The target is a PadR family transcriptional regulator from a Candidatus Bathyarchaeota archaeon.

Target sequence: MSENTHSELRRRFVRSFLDLIVLRMLLDEPLWGYRIMSRMMEAYGIKVGPPVIYPLLESLESEGLLECNEIYEGKRKRKVYNTTPLGVEKIKQFADVLGEFSGSV

Starting nanobody, numbered sequentially along the chain: EVQLVESGGGLVQPGGSLRLSCAASGRPISEYTMGWFRQAPGQEREFVALIYTVGGDPDYSDSAKGRFTISRDNAKNTVYLQMNSLKPEDTGVYFCAAFGRLGSPRIYWGQGTQVTVSS

Computed backbone of the complex, before any changes:
């Protein structure tokens, strides 16, 4: 069915560029890890679980593409992430690449 | 840039209610994830509630769920915290926060407003 093909292509696109999609999402609004997962489902219809999202966030933070604010809830620390200026530059590079492909199809 | 001024704190008996206000200036609050935090003496400033710029339910700490409601009025550039069923454990200084966007300070804080819950 054509809907299955469209859904499969969207899933592949999102999974292939998850880091950049997350960077773009966190440019718009700082979010916790679990809120990022729910926003992925709401915005793209894609289930992304903790074993995928948390290592990704850690990797992006270590690369300087994300930063976080540590805040407390009782004795627990929680992280709210947002995209850095370096992350914005990476999003811009991605947008340039997409523009090249869009123009050629 | 955004400046935040809290008000509405005071002394209240256990079981009572208070409504905190956070008036913002300099920038529209519609541009920020807004939050309320509190700090008791000798403790870290802890999360109470967050309200996002885009849809979705607000987030609450476990201690706030079911008793506190965060809301925003973008036209008045003001964020509120309705606190019901107050307990002595809710005593502390309550701070309004605006989570910074790209290239800005990470969190903008107000001066705080004291809430005291005691007999």
């Amino acid at each position: 069915m054509s809907e299955n093909t469209h859904s499969e292509l969207r899933r592949r696109f999102v999974r292939s560029f998850l880091d950049l999609i997350v960077l773009r999402m966190l440019l718009d609004e700082p979010l916790w890890g679990y809120r990022i997962m729910s926003r992925m489902m709401e915005a793209y219809g894609i289930k992304v679980g903790p074993p995928v999202i948390y290592p990704l966030l850690e990797s992006l933070e270590s690369e300087g593409l994300l930063e976080c604010n540590e805040i407390y809830e009782g004795k627990r620390k929680r992280k709210v992430y947002n995209t850095t200026p370096l992350g914005v530059e990476k999003i811009k590079q991605f947008a340039d690449v997409l523009g090249e492909f869009s123009g050629s199809v | 840039e955004v400046q935040l001024v809290e008000s509405g704190g005071g002394l209240v008996q256990p079981g009572g209610s208070l409504r905190l206000s956070c008036a913002a200036s300099g920038r529209p609050i519609s541009e920020y994830t807004m939050g309320w935090f509190r700090q008791a003496p000798g403790q870290e400033r802890e999360f109470v509630a967050l309200i996002y710029t885009v849809g979705g339910d607000p987030d609450y700490s476990d201690s706030a769920k079911g008793r506190f409601t965060i809301s925003r009025d973008n036209a008045k550039n003001t964020v509120y915290l309705q606190m019901n069923s107050l307990k002595p454990e809710d005593t502390g200084v309550y701070f309004c926060a605006a989570f910074g966007r790209l290239g800005s300070p990470r969190i903008y804080w107000g001066q705080g407003t004291q809430v005291t819950v005691s007999s």

All structures and changes in binding described here come from computation, and none has been measured.

## R106K

The binder's Arg106, in CDR3, lies against the target's Glu67 and Asn69 and forms a salt bridge with Glu67. Can lysine stand in? The swap is predicted to be tolerated, with no real change. Lys106 holds no lasting contact, suggesting that the bridge adds little. The starting design stays.

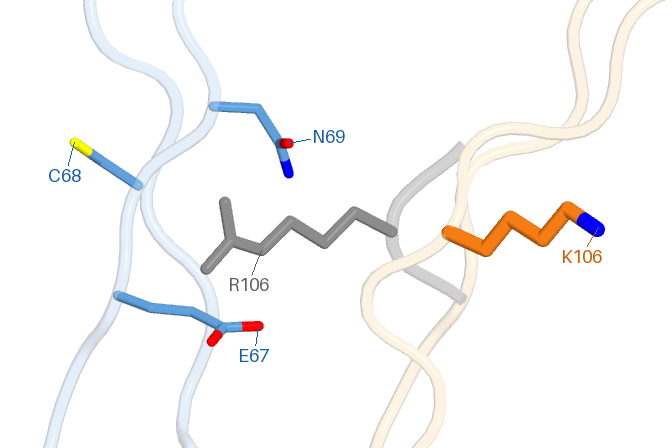
R106K near target Glu67 and Asn69, with the old side chain gray, the new one orange and target residues blue. These views use one predicted model apiece and draw its polar contacts as dashes; a bond that most other predictions lack is treated as absent in the text.

## L102W + I107T

Also in CDR3, Leu102 rests on the target's Leu27 and Val88, and Ile107 on its Asn69. What happens with tryptophan and threonine there? The pair is computed to be unfavorable and yields no reliable binding pose. Crowding at 102 or lost packing at 107 could be responsible.

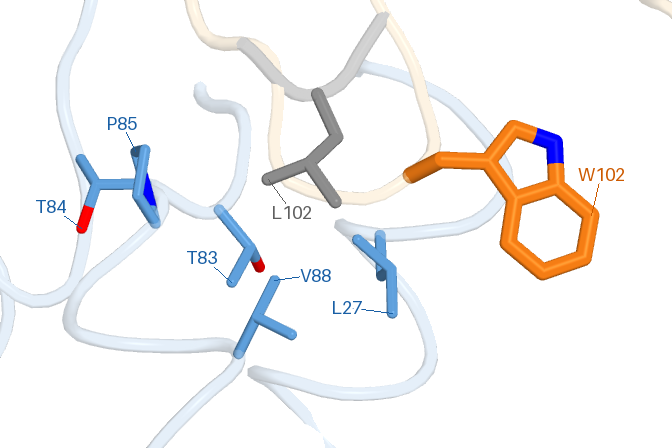
L102W with target Leu27, Pro85 and Val88.

## V54P

In CDR2, the backbone of Val54 hydrogen-bonds to the target's Glu29. Does proline fit? It is predicted to destabilize the complex, leaving the pose uncertain. Proline has no backbone NH to offer a carboxylate, which may be why.

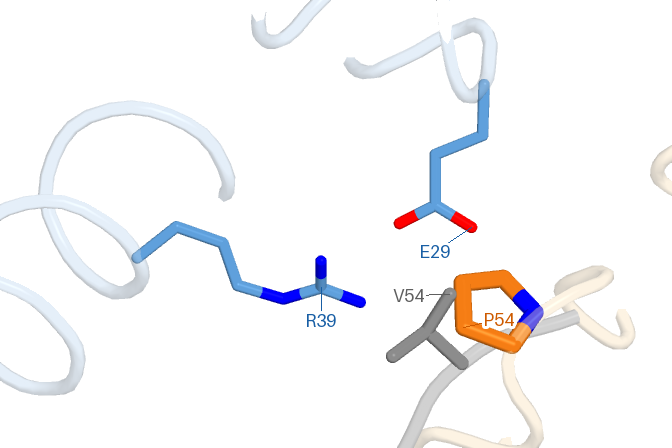
V54P with target Glu29 and Arg39.

## G56D

Gly56 of CDR2 has no regular partner on the target. Is an aspartate useful here? The mutation is predicted to be damaging, and no dependable pose emerges. Contacts do not explain this, though the loop may need glycine's flexibility.

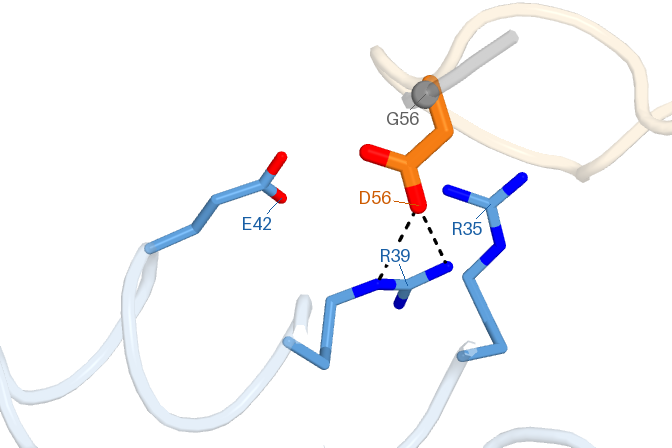
G56D with target Arg35, Arg39 and Glu42.

## T33V

Thr33 of CDR1 only grazes the target's Glu29 and Pro30. What if a methyl replaces its hydroxyl? Valine is computed to be unfavorable in this design. The mutant cannot be placed with confidence, and such faint contacts offer no clear reason.

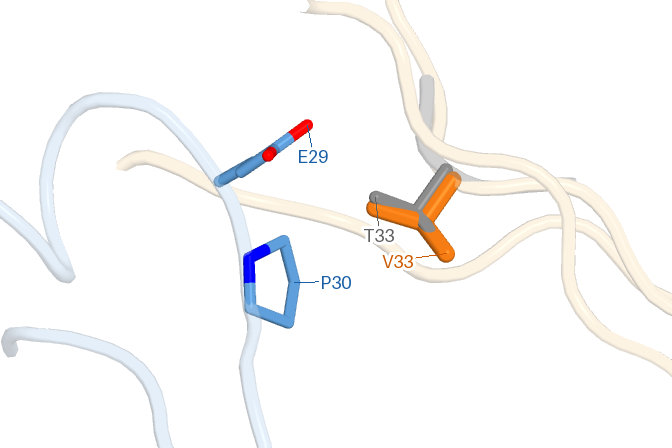
T33V with target Glu29 and Pro30.

## P58Y

Pro58 in CDR2 just brushes the target's Arg35. How does tyrosine fare? It is predicted to stabilize the complex, and this mutant becomes the best design so far. The backbone of Tyr58 hydrogen-bonds to Arg35, while the binder's Asp57 gains a salt bridge with target Arg39, despite nearing the like-charged Glu42. Removing proline probably lets the loop settle against these arginines.

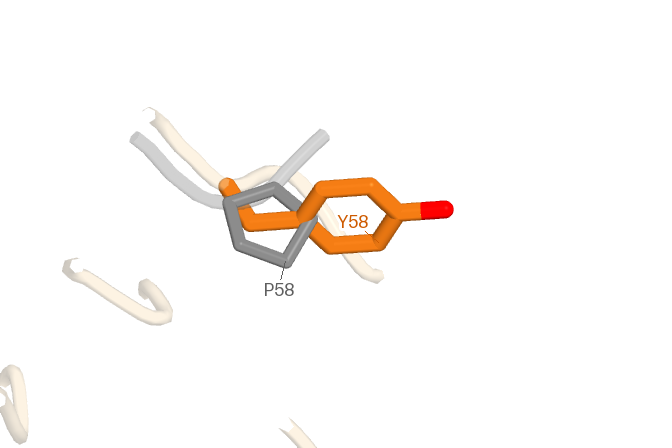
P58Y, with no target residue near enough to be drawn.

## D57W

The binder's Asp57 now pairs with the target's Arg39 but sits close to its Glu42. What does an uncharged tryptophan do? It is predicted to be severely damaging, with no trustworthy pose. The salt bridge apparently outweighs any repulsion, though bulk may also matter.

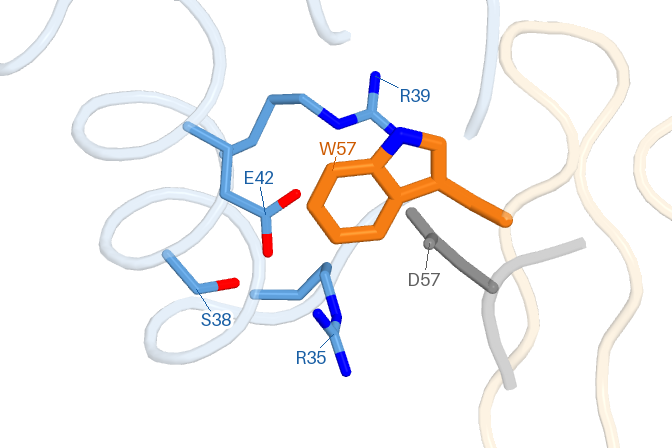
D57W with target Arg35, Arg39 and Glu42.

## L50M + R101Y

Leu50 in CDR2 leans on the target's Trp32, and Arg101 in CDR3 skims its Asp28. Can methionine and tyrosine take over? Together they are computed to be highly unfavorable, and the pose is unresolved. Either altered packing on Trp32 or the loss of a positive charge near Asp28 might account for it.

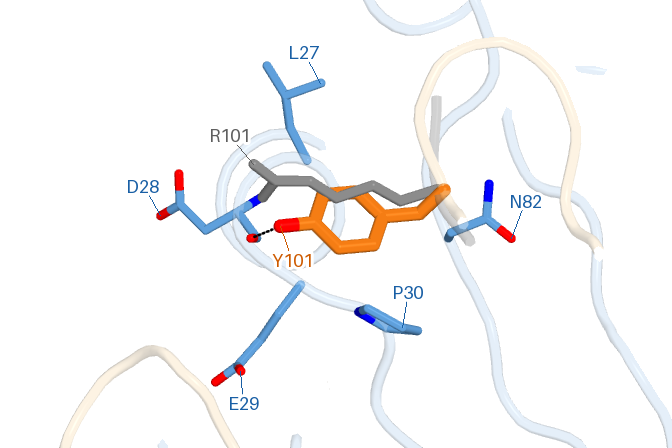
R101Y with target Asp28, Glu29 and Pro30.

## G103I

Gly103 in CDR3 makes no lasting contact with the target. Would isoleucine find one? The mutation is predicted to destabilize the complex. Ile103 finds no partner either, so the cost may lie in the loop's shape.

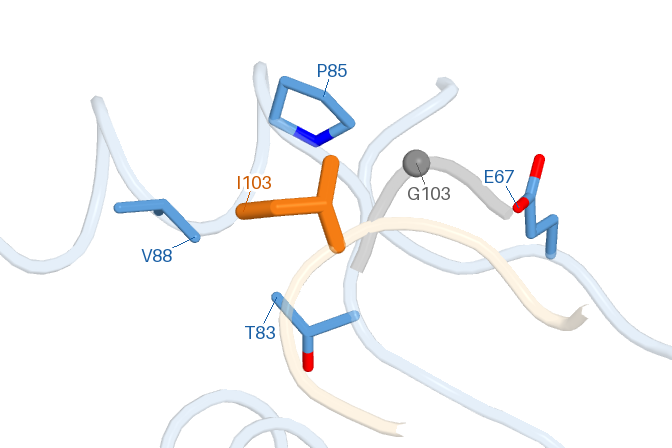
G103I with target Glu67, Pro85 and Val88.

## Y52F

Tyr52 of CDR2 nestles among the target's Glu29, Leu31 and Arg35 and hydrogen-bonds to its Trp32. Is the ring alone enough? Phenylalanine is predicted to be very damaging and gives no convincing pose. Only the hydroxyl is removed, so its bond to Trp32 probably anchors the loop.

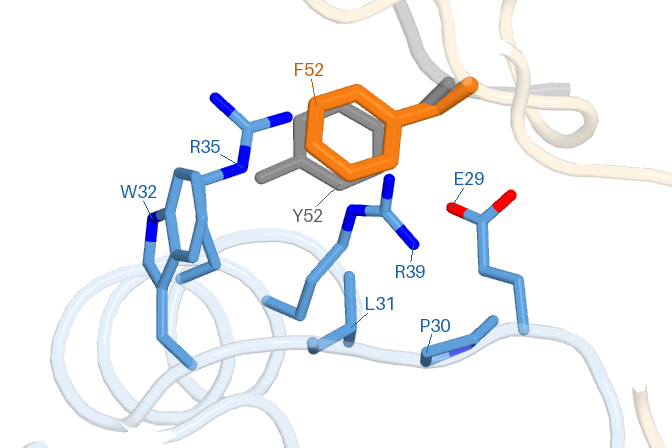
Y52F with target Glu29, Leu31, Trp32 and Arg35.

## E31R + V54I

Glu31 in CDR1 has no steady target contact, and Val54 bonds through its backbone to the target's Glu29. What comes of reversing the charge of one and enlarging the other? The pair is predicted to be advantageous and joins P58Y in the best design so far. Ile54 packs against target Asp28, Glu29 and Arg39, with backbone hydrogen bonds to Glu29 and Arg39, while Arg31 stays unengaged. The contacts point toward isoleucine, but neither mutation is tested alone.

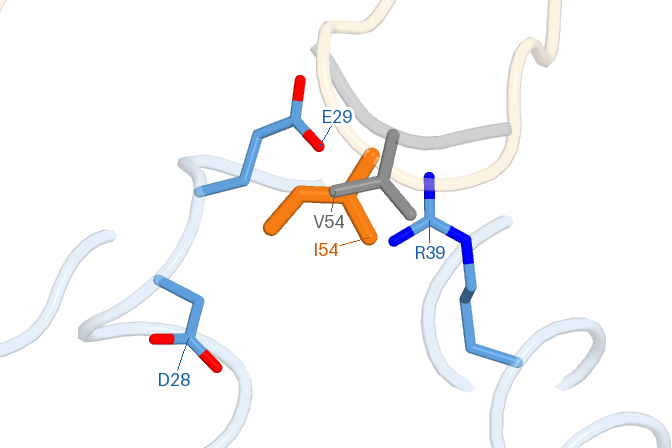
V54I with target Asp28, Glu29 and Arg39.

## T33N

In this new background, the binder's Thr33 hydrogen-bonds to the target's Glu29. Could asparagine do the same job? It is computed to be strongly unfavorable, with no reliable pose. Asparagine can also donate hydrogen bonds, so its different shape is a likelier problem.

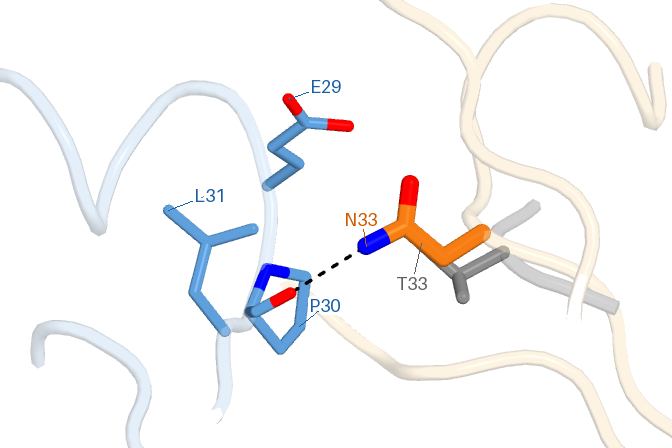
T33N with target Glu29, Pro30 and Leu31.

## D59E + R106Y

Asp59 in CDR2 rests on the target's Trp32, hydrogen-bonds to Trp32 and Tyr34, and forms a salt bridge with Arg35. The binder's Arg106 now hardly reaches target Asn69. How do glutamate and tyrosine compare? They are predicted to destabilize the complex greatly. Glu59 keeps Trp32 and Arg35 but loses Tyr34, Tyr106 holds no contact, and the binder's Tyr58 loses its bond to Arg35. The longer acid may displace CDR2, though Tyr106 could share the blame.

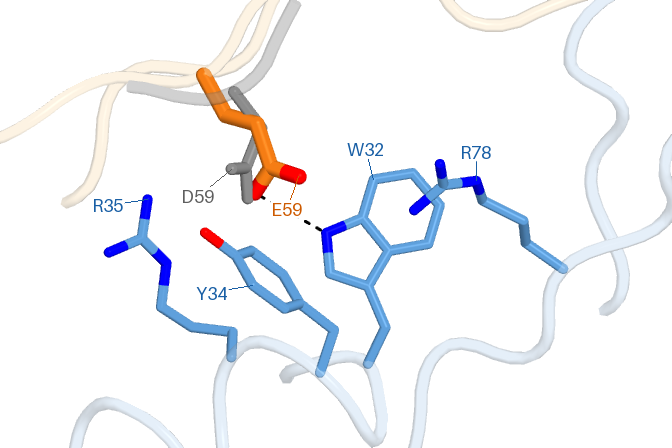
D59E with target Trp32, Tyr34 and Arg35.

## T53Y

Thr53 in CDR2 hydrogen-bonds to the target's Glu29 through both backbone and side chain. Can tyrosine's hydroxyl substitute? The mutation is predicted to be highly damaging. Only the backbone bond survives, and the binder's Ile54 and Asp57 stop packing on target Arg39 and Arg35, respectively, although its Phe99 gains target Pro30. The hydroxyl probably has to sit close to the backbone.

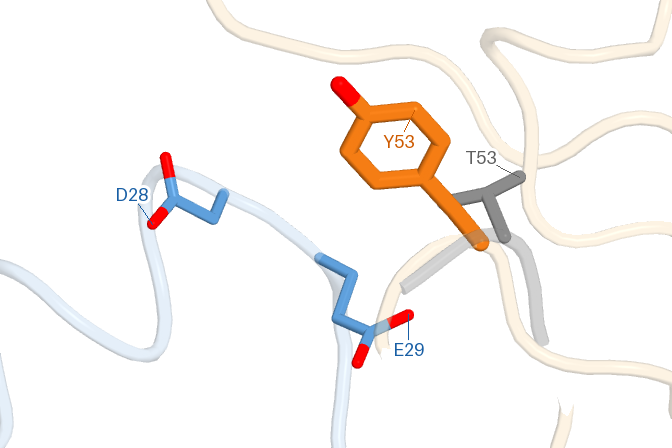
T53Y with target Asp28 and Glu29.

## P105L

Pro105 in CDR3 lies against the target's Glu67. What does leucine bring? It is computed to be very unfavorable. Leu105 keeps Glu67 and adds target Asn82, and the binder's Phe99 gains target Pro30, so contacts do not explain the result. Proline may be holding the loop in shape.

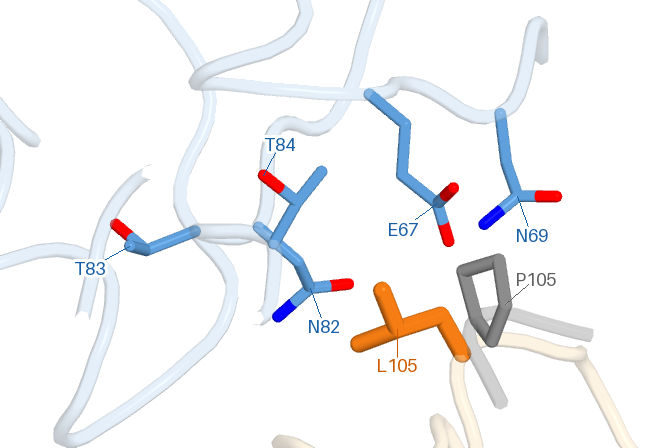
P105L with target Glu67, Asn69 and Asn82.

## D59W

The binder's Asp59 engages the target's Trp32, Tyr34 and Arg35. Could tryptophan stack among them instead? It is predicted to destabilize the complex severely, and no credible pose remains. The large ring cannot form the salt bridge and probably crowds the site.

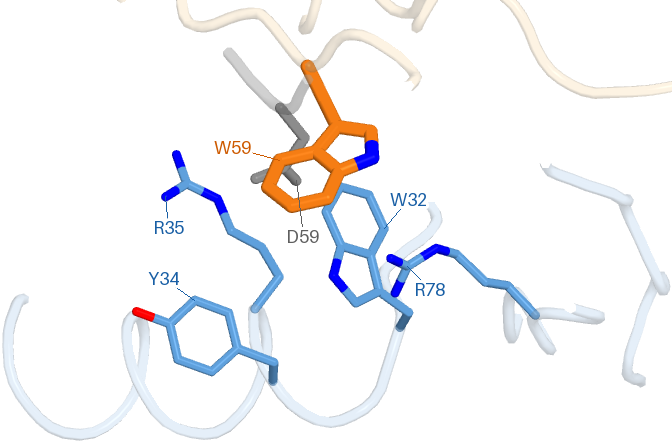
D59W with target Trp32, Tyr34 and Arg35.

## D59Y

What about tyrosine, whose hydroxyl might take over the hydrogen bonds from Asp59 to the target's Trp32 and Tyr34? This too is computed to be strongly unfavorable, with the pose in doubt. Taken together, the variants here suggest a need for a short, negatively charged side chain.

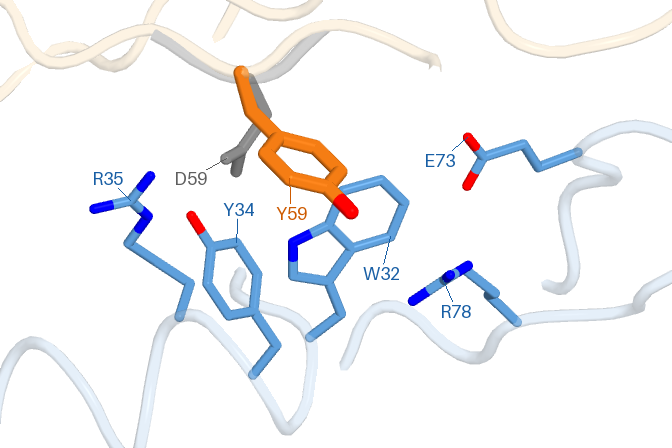
D59Y laid onto the earlier design's pose, with target Trp32, Tyr34 and Arg35.

## T53N + Y58H

In CDR2, Thr53 grips the target's Glu29, and the backbone of Tyr58 bonds to its Arg35. Do asparagine and histidine serve as well? The combination is predicted to be severely damaging. Asn53 keeps only the backbone bond, His58 scarcely meets Arg35, and Ile54 no longer packs on target Arg39, although Arg101 settles onto target Asp28. The losses resemble those of T53Y, but histidine may contribute too.

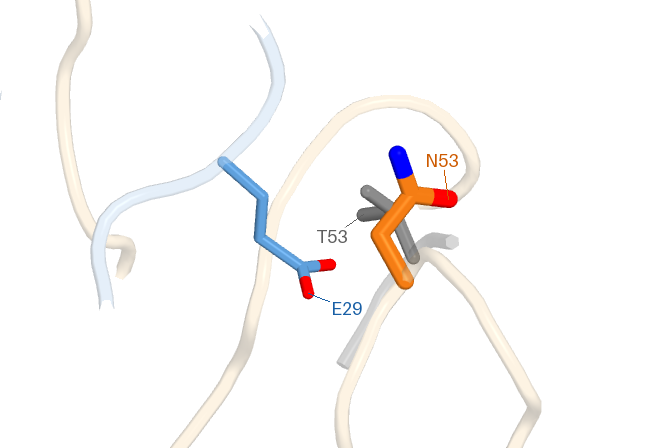
T53N with target Glu29.

## T33V

The binder's Thr33 hydrogen-bonds to the target's Glu29 in the design carrying P58Y, E31R and V54I. What does valine do in this setting? It is computed to be favorable and is kept. Val33 trades the hydrogen bond for packing on target Glu29 and Pro30. Since the same mutation was unfavorable earlier, the intervening changes may have positioned this small, branched side chain to fit.

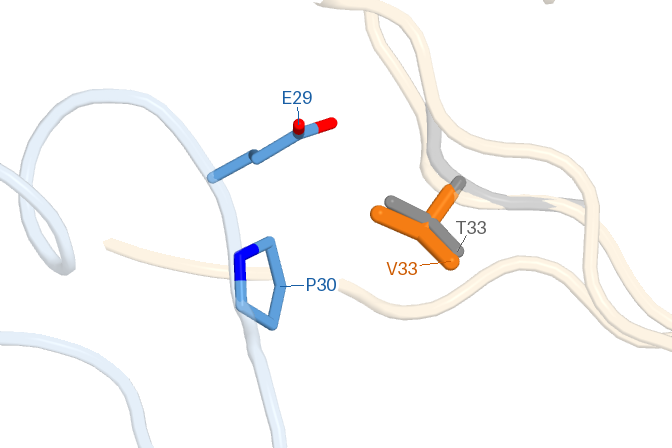
T33V with target Glu29 and Pro30.

## The resulting design

The best design overall carries E31R + T33V + V54I + P58Y. It is predicted to bind far better than the start, with moderate confidence in the modelled interface.

Final sequence: EVQLVESGGGLVQPGGSLRLSCAASGRPISRYVMGWFRQAPGQEREFVALIYTIGGDYDYSDSAKGRFTISRDNAKNTVYLQMNSLKPEDTGVYFCAAFGRLGSPRIYWGQGTQVTVSS

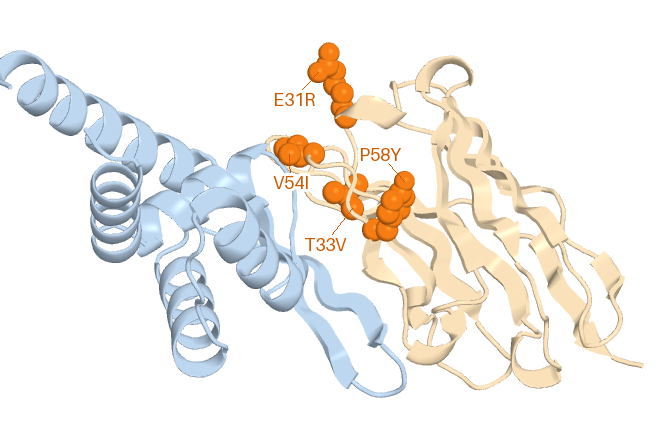
The final complex, with the target pale blue, the binder pale orange and the side chains that differ from the start as orange spheres.

The predictions favor a binder whose CDR2 fits closely against the target's Glu29, Trp32, Arg35 and Arg39. That means a tyrosine hydroxyl at 52 for Trp32, threonine at 53 for Glu29, and aspartates at 57 and 59 for the arginines. Isoleucine at 54, introduced alongside Arg31, adds packing while keeping the backbone bond to Glu29. Tyrosine is preferred to proline at 58, although its own bond to Arg35 does not persist in the final model. Valine suits 33, but only in the later background.

Around this core, the binder's Leu50 and framework Phe47 cover target Trp32, while its Phe37, Glu44, Glu46 and Phe47 meet the target strand around Ile71 and Tyr72. In CDR3, Phe99 and Leu102 supply nonpolar packing, and arginine at 106 appears replaceable by lysine. The predictions argue against aromatic rings at 53, 57 or 59, proline at 54 and asparagine at 33. They also favor leaving Gly56, Gly103 and Pro105 alone, probably because these shape the loops.